# Side-chain changes in a minibinder against a VRR-NUC domain-containing protein

The target was a VRR-NUC domain-containing protein from Ignavibacteriales.

Target sequence (possibly a single domain): MSRADLNQSEIVRALRAVGATVHITSQVGGGFPDLVCAISGKNYLIEIKNKDARGKLSTSQLIFRDKWKGKVHVVETVDEALKVIGVNV

Starting binder sequence: EEEEEEEEEEAKEMVEDLLQLLQAILQMIEDEEVDDGFEEALAKEMKKKIEDFKDRFKKINKKKNNAEQYKALKEEIKAYMKEVMRAIMNNA

Predicted structure:
Amino acid sequence: MSRADLNQSEIVRALRAVGATVHITSQVGGGFPDLVCAISGKNYLIEIKNKDARGKLSTSQLIFRDKWKGKVHVVETVDEALKVIGVNV
Amino acid sequence: EEEEEEEEEEAKEMVEDLLQLLQAILQMIEDEEVDDGFEEALAKEMKKKIEDFKDRFKKINKKKNNAEQYKALKEEIKAYMKEVMRAIMNNA
């Protein structure tokens, strides 16, 4: 497994630990973000920056962000992910 | 047997997860504050499609030995999600 898989696992675990519902959305395709996270009646799209790819989003992920009218949150660390859903770190 | 029952339960759970995900995507589209007829039309279509998937899921739940039916519904929902993504990506 790549370092990106381990980083995702840590982020998912941390989000679930504070009570969020997390769907891993890698099977959706088409540049859709890595996670859909829900807490307190709100849904969040979370894209995990891959350090092994020099922290770059794929071409498809960039296109999705351009087309999506809402916010796609790009995070690299557990602390950044927790800040997305309003947890002070 | 026990192995087939586990496959059925796994397939059922996958359908449940996909329906929850599709509903979450719909909710995010509806929550966006945009004047965009494309998104309104997509949301309307998604509502109708999700309702159809849920009704079909309920019918499968009433039967026995339904792993194949759950797997088929799972694949239909996955294919629909890809079509939703294509529509978003191709919106001009």
């Amino acid at each position: 497994m790549s370092r990106a898989d381990l980083n995702q696992s840590e982020i998912v675990r941390a989000l679930r630990a504070v009570g969020a519902t997390v769907h891993i959305t890698s099977q959706v395709g088409g540049g859709f973000p890595d996670l859909v996270c829900a807490i307190s009646g709100k849904n969040y799209l979370i894209e995990i920056k891959n350090k092994d790819a020099r922290g770059k989003l794929s071409t498809s992920q960039l296109i999705f962000r351009d087309k999506w009218k809402g916010k796609v949150h790009v995070v690299e660390t557990v602390d950044e992910a927790l800040k997305v859903i309003g947890v002070n770190v | 047997e026990e192995e087939e029952e586990e496959e059925e339960e796994e397939a059922k759970e996958m359908v449940e997860d996909l329906l929850q995900l599709l509903q979450a995507i719909l909710q995010m589209i509806e929550d966006e504050e945009v004047d965009d007829g494309f998104e309104e039309a997509l949301a309307k279509e998604m509502k109708k499609k999700i309702e159809d998937f849920k009704d079909r899921f309920k019918k499968i739940n009433k039967k026995k030995n339904n792993a194949e039916q759950y797997k088929a519904l799972k694949e239909e929902i996955k294919a629909y999600m890809k079509e939703v993504m294509r529509a978003i990506m191709n919106n001009a």

All structures and binding outcomes below were predicted computationally, and none was measured.

## K82R

The starting design served as the first template, the best design so far against which a variant was compared. Its Lys82, in helix 3, grazed the target's Gln27 and Val28. Given K82R, predicted binding was essentially unaltered. Arginine grazed only Val28, and the binder's Gln20 gained a hydrogen bond to the target's His23. One long, positive side chain apparently served as well as another at this margin, and lysine was retained.

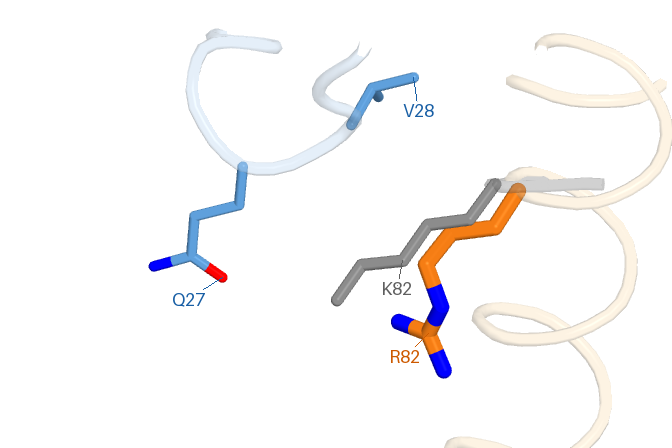
K82R near the target's Gln27 and Val28, with the old side chain in gray, the new one in orange and target residues in blue. Dashes in these pictures mark polar contacts in a single prediction; the description keeps to bonds found in a majority of the models.

## M85N

The binder's Met85, in helix 3, rested against the target's Val28 and Phe32. The model judged M85N strongly stabilizing for binding. Asparagine preserved that packing and added a hydrogen bond to the backbone of the target's Gly30. Glycine leaves its backbone accessible, and a short amide probably suited this loop better than a nonpolar chain. This variant became the template.

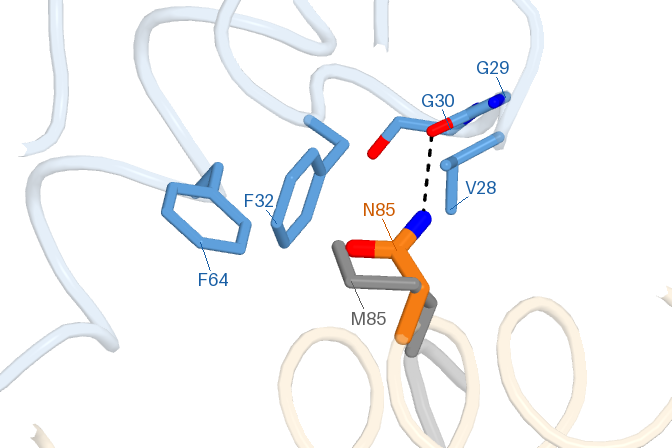
M85N with the target's Val28, Gly29, Gly30, Phe32 and Phe64.

## D17K and L21Q

In binder helix 1, Asp17 lightly contacted the target's His23, while Leu21 lay against His23, Thr25 and Val36. Together, D17K and L21Q greatly weakened predicted affinity. No reliable bound arrangement emerged, and the pair was discarded. Reversing the charge beside the histidine or placing an amide on a partly nonpolar surface could have been responsible.

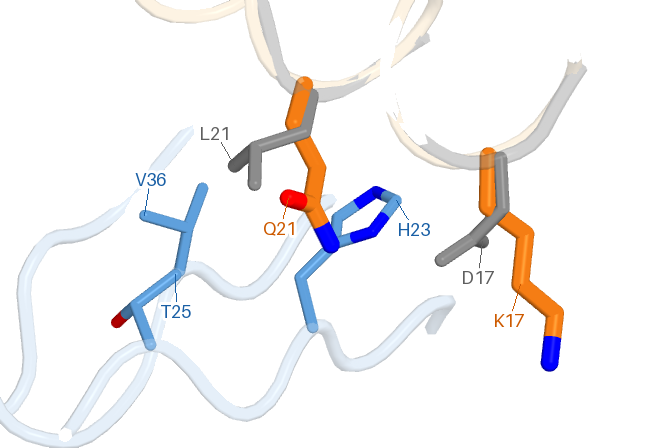
D17K and L21Q superimposed on the template's pose, with the target's His23, Thr25 and Val36.

## A24K

Ala24, in binder helix 1, made marginal contact with the target's Val36 and Asn43. With A24K, the binder was expected to bind much less strongly. The model could not place it with confidence, and alanine was kept. A long, charged side chain may have lacked room against the target's strands.

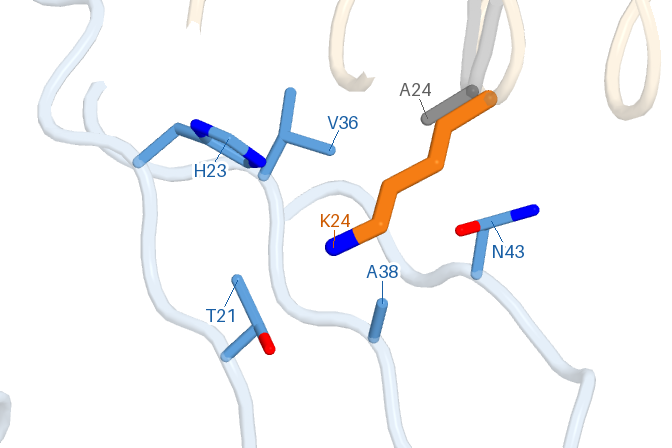
A24K superimposed on the template's pose, with the target's Thr21, His23, Val36, Ala38 and Asn43.

## A24P

The same alanine, bordering the target's Val36 and Asn43, was next replaced by proline. Given A24P, the model expected sharply diminished binding. The pose was again uncertain, and the template stood. Proline lacks the backbone NH that helical hydrogen bonding requires, so it may have distorted helix 1. Both results at this position were consistent with a need for a small, helix-compatible residue.

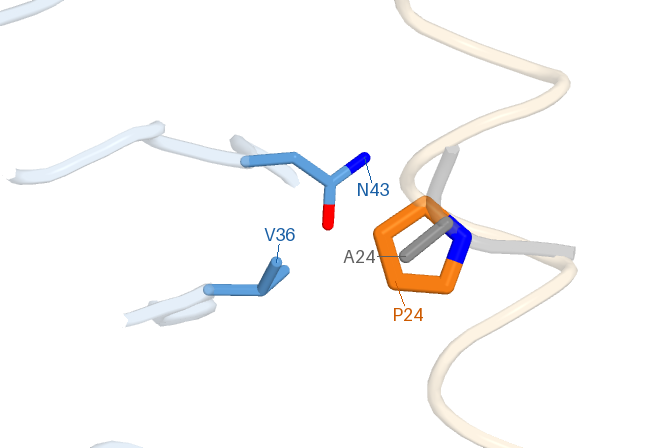
A24P with the target's Val36 and Asn43.

## I25F

The binder's Ile25, in helix 1, leaned on the target's Phe32. I25F was computed to destabilize binding. The ring reached the target's Leu45 and Trp68 as well as Phe32, and the binder's Met81 and Lys82 gained packing against Phe32 and Val28, respectively. However, the binder's Met28 lost contact with the target's Val36. The bulkier residue may have shifted its neighbors into a poorer fit, and it was not adopted.

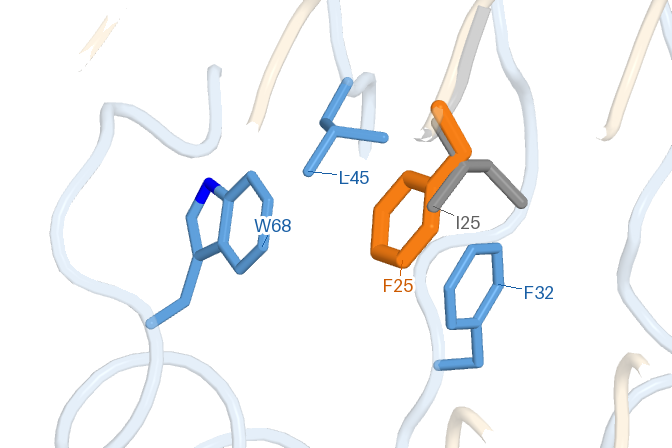
I25F with the target's Phe32, Leu45 and Trp68.

## Q20L and N85Q

The binder's Gln20, in helix 1, brushed the target's Thr21 and His23. Its Asn85 contacted the target's Val28 and Phe32 and hydrogen-bonded to the Gly30 backbone. Combining Q20L with N85Q lowered predicted affinity substantially. The pair yielded no dependable pose and was dropped. Glutamine's extra methylene could have misplaced the amide at position 85, but the loss of polarity at position 20 could also have contributed.

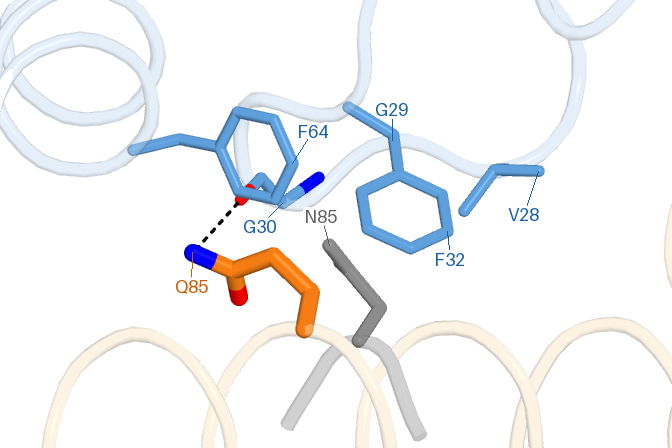
N85Q with the target's Val28, Gly29, Gly30, Phe32 and Phe64.

## L21Q and K82L

The binder's Leu21 covered the target's His23, Thr25 and Val36, while its Lys82 skirted Gln27 and Val28. Carrying L21Q and K82L, the binder was predicted to bind far more weakly. Its placement was unresolved, and neither change was kept. The similar result with D17K and L21Q cast suspicion on glutamine at position 21, although that change was never tested alone.

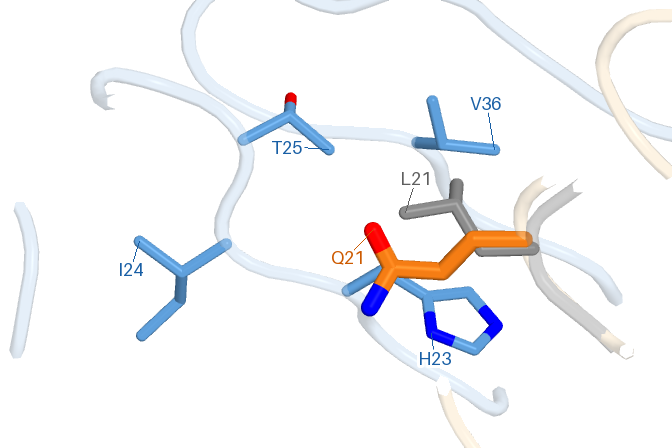
L21Q superimposed on the template's pose, with the target's His23, Ile24, Thr25 and Val36.

## E39Q

Glu39, in binder helix 2, lay alongside the target's Lys69. Given E39Q, expected binding was about the same. Glutamine maintained the contact, suggesting that the negative charge mattered little here, perhaps because the binder's Asp36 was the salt-bridge partner of Lys69. The template kept glutamate.

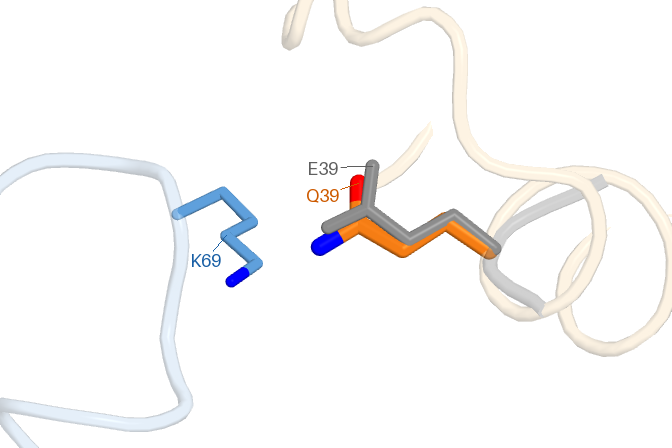
E39Q with the target's Lys69.

## A92Q

Ala92, the binder's C-terminal residue, just reached the target's Lys67. The model rated A92Q as stabilizing for binding. Glutamine made similarly faint contact, and the binder's Val34 lost its packing against the target's Lys69, so the contacts did not explain the gain. The change was carried forward in the new template.

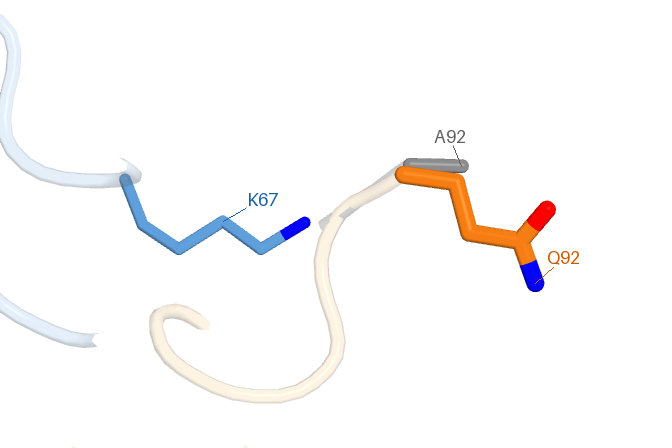
A92Q with the target's Lys67.

## I88V

Ile88, in binder helix 3, sat against the target's Phe64 and Trp68. I88V markedly reduced predicted affinity. Valine retained Trp68 but no longer reached Phe64, while the binder's Val34 regained contact with the target's Lys69. Removing a single methylene probably left this aromatic patch underfilled, and isoleucine was retained.

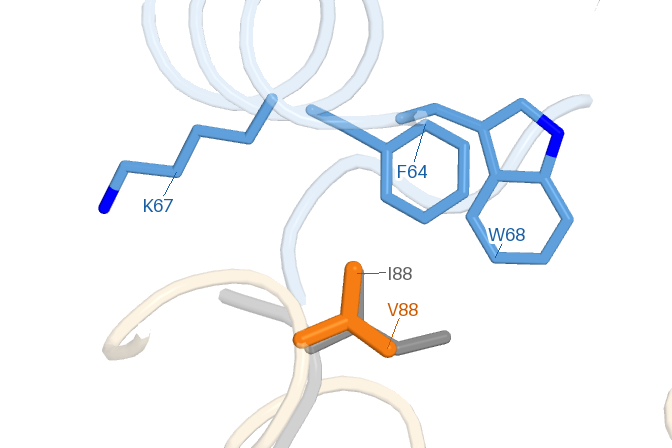
I88V with the target's Phe64, Lys67 and Trp68.

## D17T

The binder's Asp17 was in slight contact with the target's His23. With D17T, the binder was expected to bind less strongly. Threonine touched the histidine just as lightly, leaving the contacts uninformative. A carboxylate may have been the better partner for histidine, and β-branched threonine is also a modest helix former. Aspartate stayed in the template.

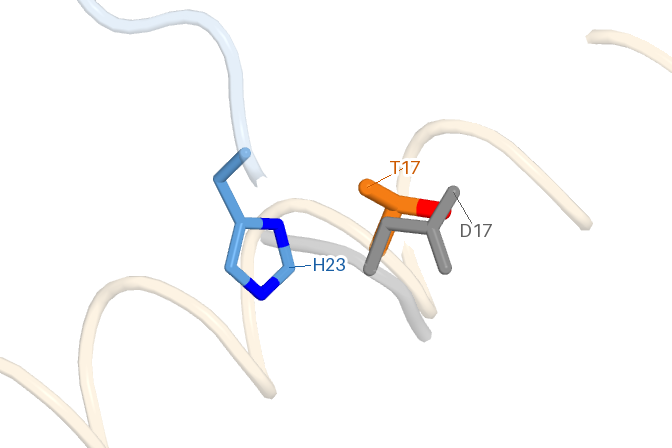
D17T with the target's His23.

## L21A and K78I

The binder's Leu21 spanned the target's His23, Thr25 and Val36, whereas Lys78, in helix 3, had no consistent target contact. Given L21A and K78I, the model expected improved binding. Ala21 contacted only His23, and Ile78 packed against the target's Gln27. The binder's Asp17 now lay against His23 and formed side-chain and backbone hydrogen bonds with it, while its Met28 and Asn85 lost contact with the target's Val36 and Val28, respectively.

The smaller residue at position 21 may have let helix 1 settle closer to the histidine, and isoleucine may have added useful nonpolar surface. Their contributions could not be separated, and both entered the template.

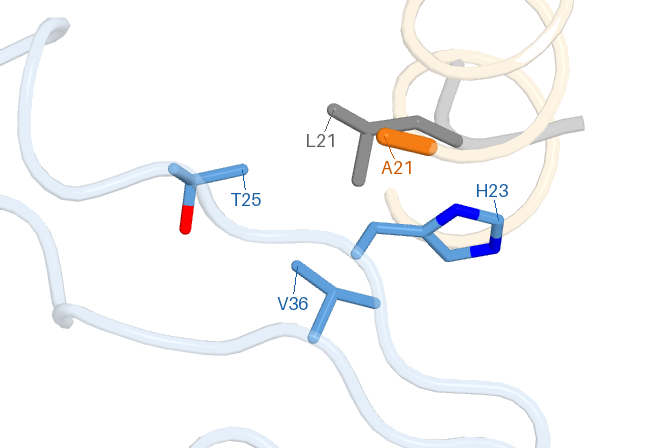
L21A with the target's His23, Thr25 and Val36.

## Q20E and D55A

The binder's Gln20 now rested on the target's His23, while Asp55, in helix 2, made no persistent contact with the target. Q20E with D55A was computed to be roughly neutral for binding. Glutamate, similar in shape to glutamine, preserved the packing, and Ala55 remained uninvolved. Neither charge change appeared important, and the template was unchanged.

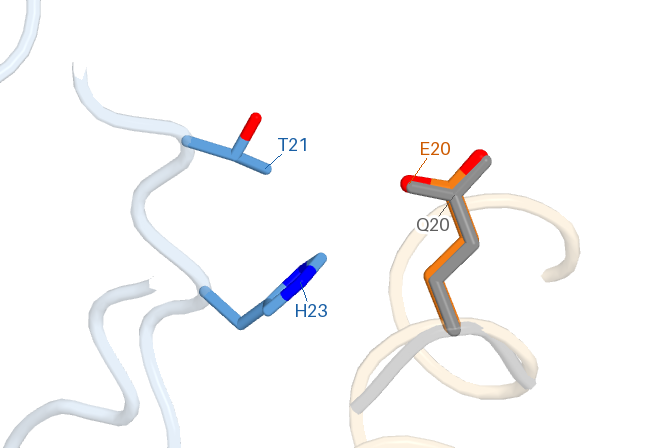
Q20E with the target's Thr21 and His23.

## N85M

In this template, the binder's Asn85 hydrogen-bonded to the backbone of the target's Gly29 and Gly30 and contacted Phe32. Restoring methionine with N85M greatly weakened predicted affinity. Methionine lay against the target's Gly30, Gly31, Phe32 and Phe64 without those hydrogen bonds, and the binder's Ile25 lost contact with the target's Val36. Broader packing apparently could not replace polar bonding to the loop, in agreement with M85N. Asparagine was kept.

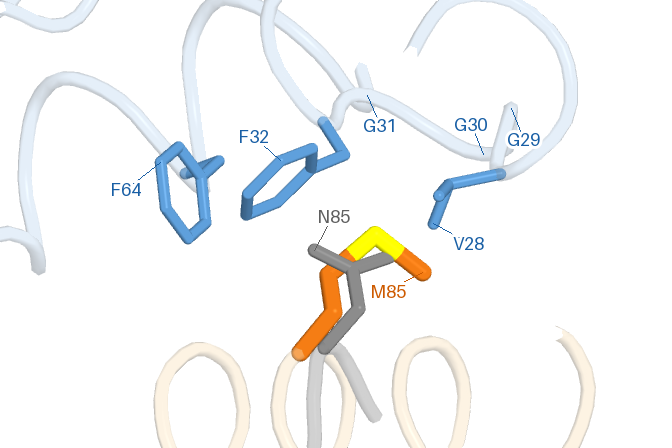
N85M with the target's Val28, Gly29, Gly30, Gly31, Phe32 and Phe64.

## E33Y and M89F

Glu33, in a binder loop, had no stable target contact, while Met89, in helix 3, nestled against the target's Ser60, Ile63 and Phe64. With E33Y and M89F, the binder was predicted to bind more weakly. Tyr33 did not engage the target. Phe89 kept Ser60 and Ile63 but lost Phe64, and the binder's Ile88 lost contact with the target's Lys67. The rigid ring may have fitted less well than flexible methionine, though an effect of E33Y was not excluded. Neither change was adopted.

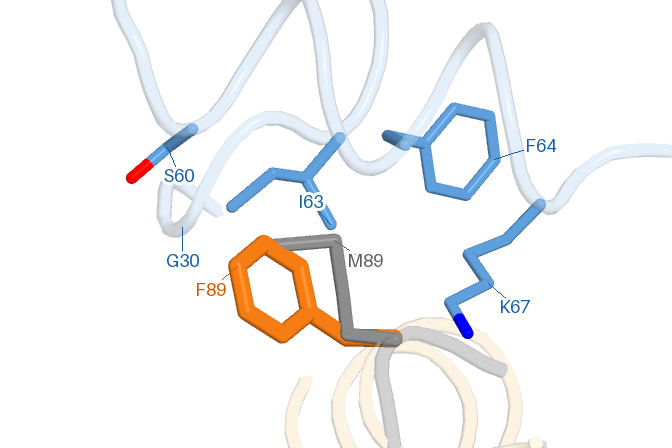
M89F with the target's Gly30, Ser60, Ile63, Phe64 and Lys67.

## Final design and interface preferences

The best design carried L21A, K78I, M85N and A92Q. Its interface was modelled with confidence, and its predicted binding was far better than that of the starting design.

Final binder sequence: EEEEEEEEEEAKEMVEDLLQALQAILQMIEDEEVDDGFEEALAKEMKKKIEDFKDRFKKINKKKNNAEQYKALKEEIIAYMKEVNRAIMNNQ

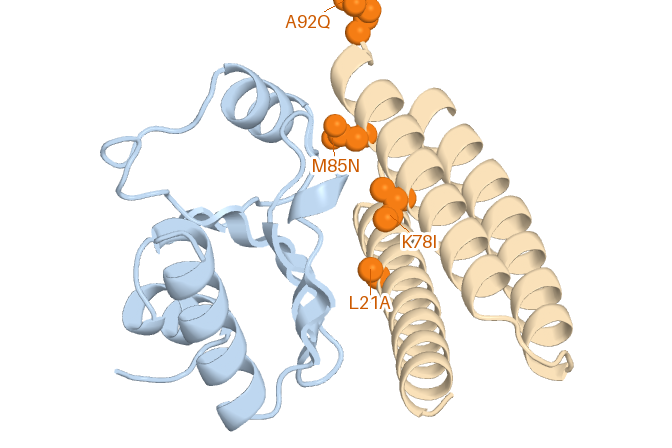
The final complex, with the target in pale blue, the binder in pale orange and side chains that differ from the start as orange spheres.

The predictions most clearly favored asparagine at binder position 85, hydrogen-bonded to the backbone of the target's Gly29 and Gly30. Around it, they favored aliphatic side chains of matched size: the binder's Ile25 on Phe32 and Val36, Ile88 on Phe64 and Trp68, and Met89 on Ser60, Ile63 and Phe64. Facing the target's strands, they favored the binder's Asp17 beside His23 and alanine at position 24. The binder's Ala21 and Ile78 were supported only as a pair, and its Gln92 for no evident structural reason.

The modelled interface also included binder residues that were never varied. Met28 and Ile29 covered the target's Trp68, Met81 met Val28, Glu32 lay against Lys69 and Gly70, Asp36 formed a salt bridge with Lys69, and Asn91 made a backbone hydrogen bond with Lys67. Binder positions 20, 39 and 82 tolerated conservative changes.

The predictions disfavored threonine at binder position 17, lysine or proline at 24, phenylalanine at 25, methionine at 85 and valine at 88. Paired changes argued more tentatively against glutamine at 21 or 85 and phenylalanine at 89. Overall, they favored close fit and well-placed hydrogen bonds over added bulk.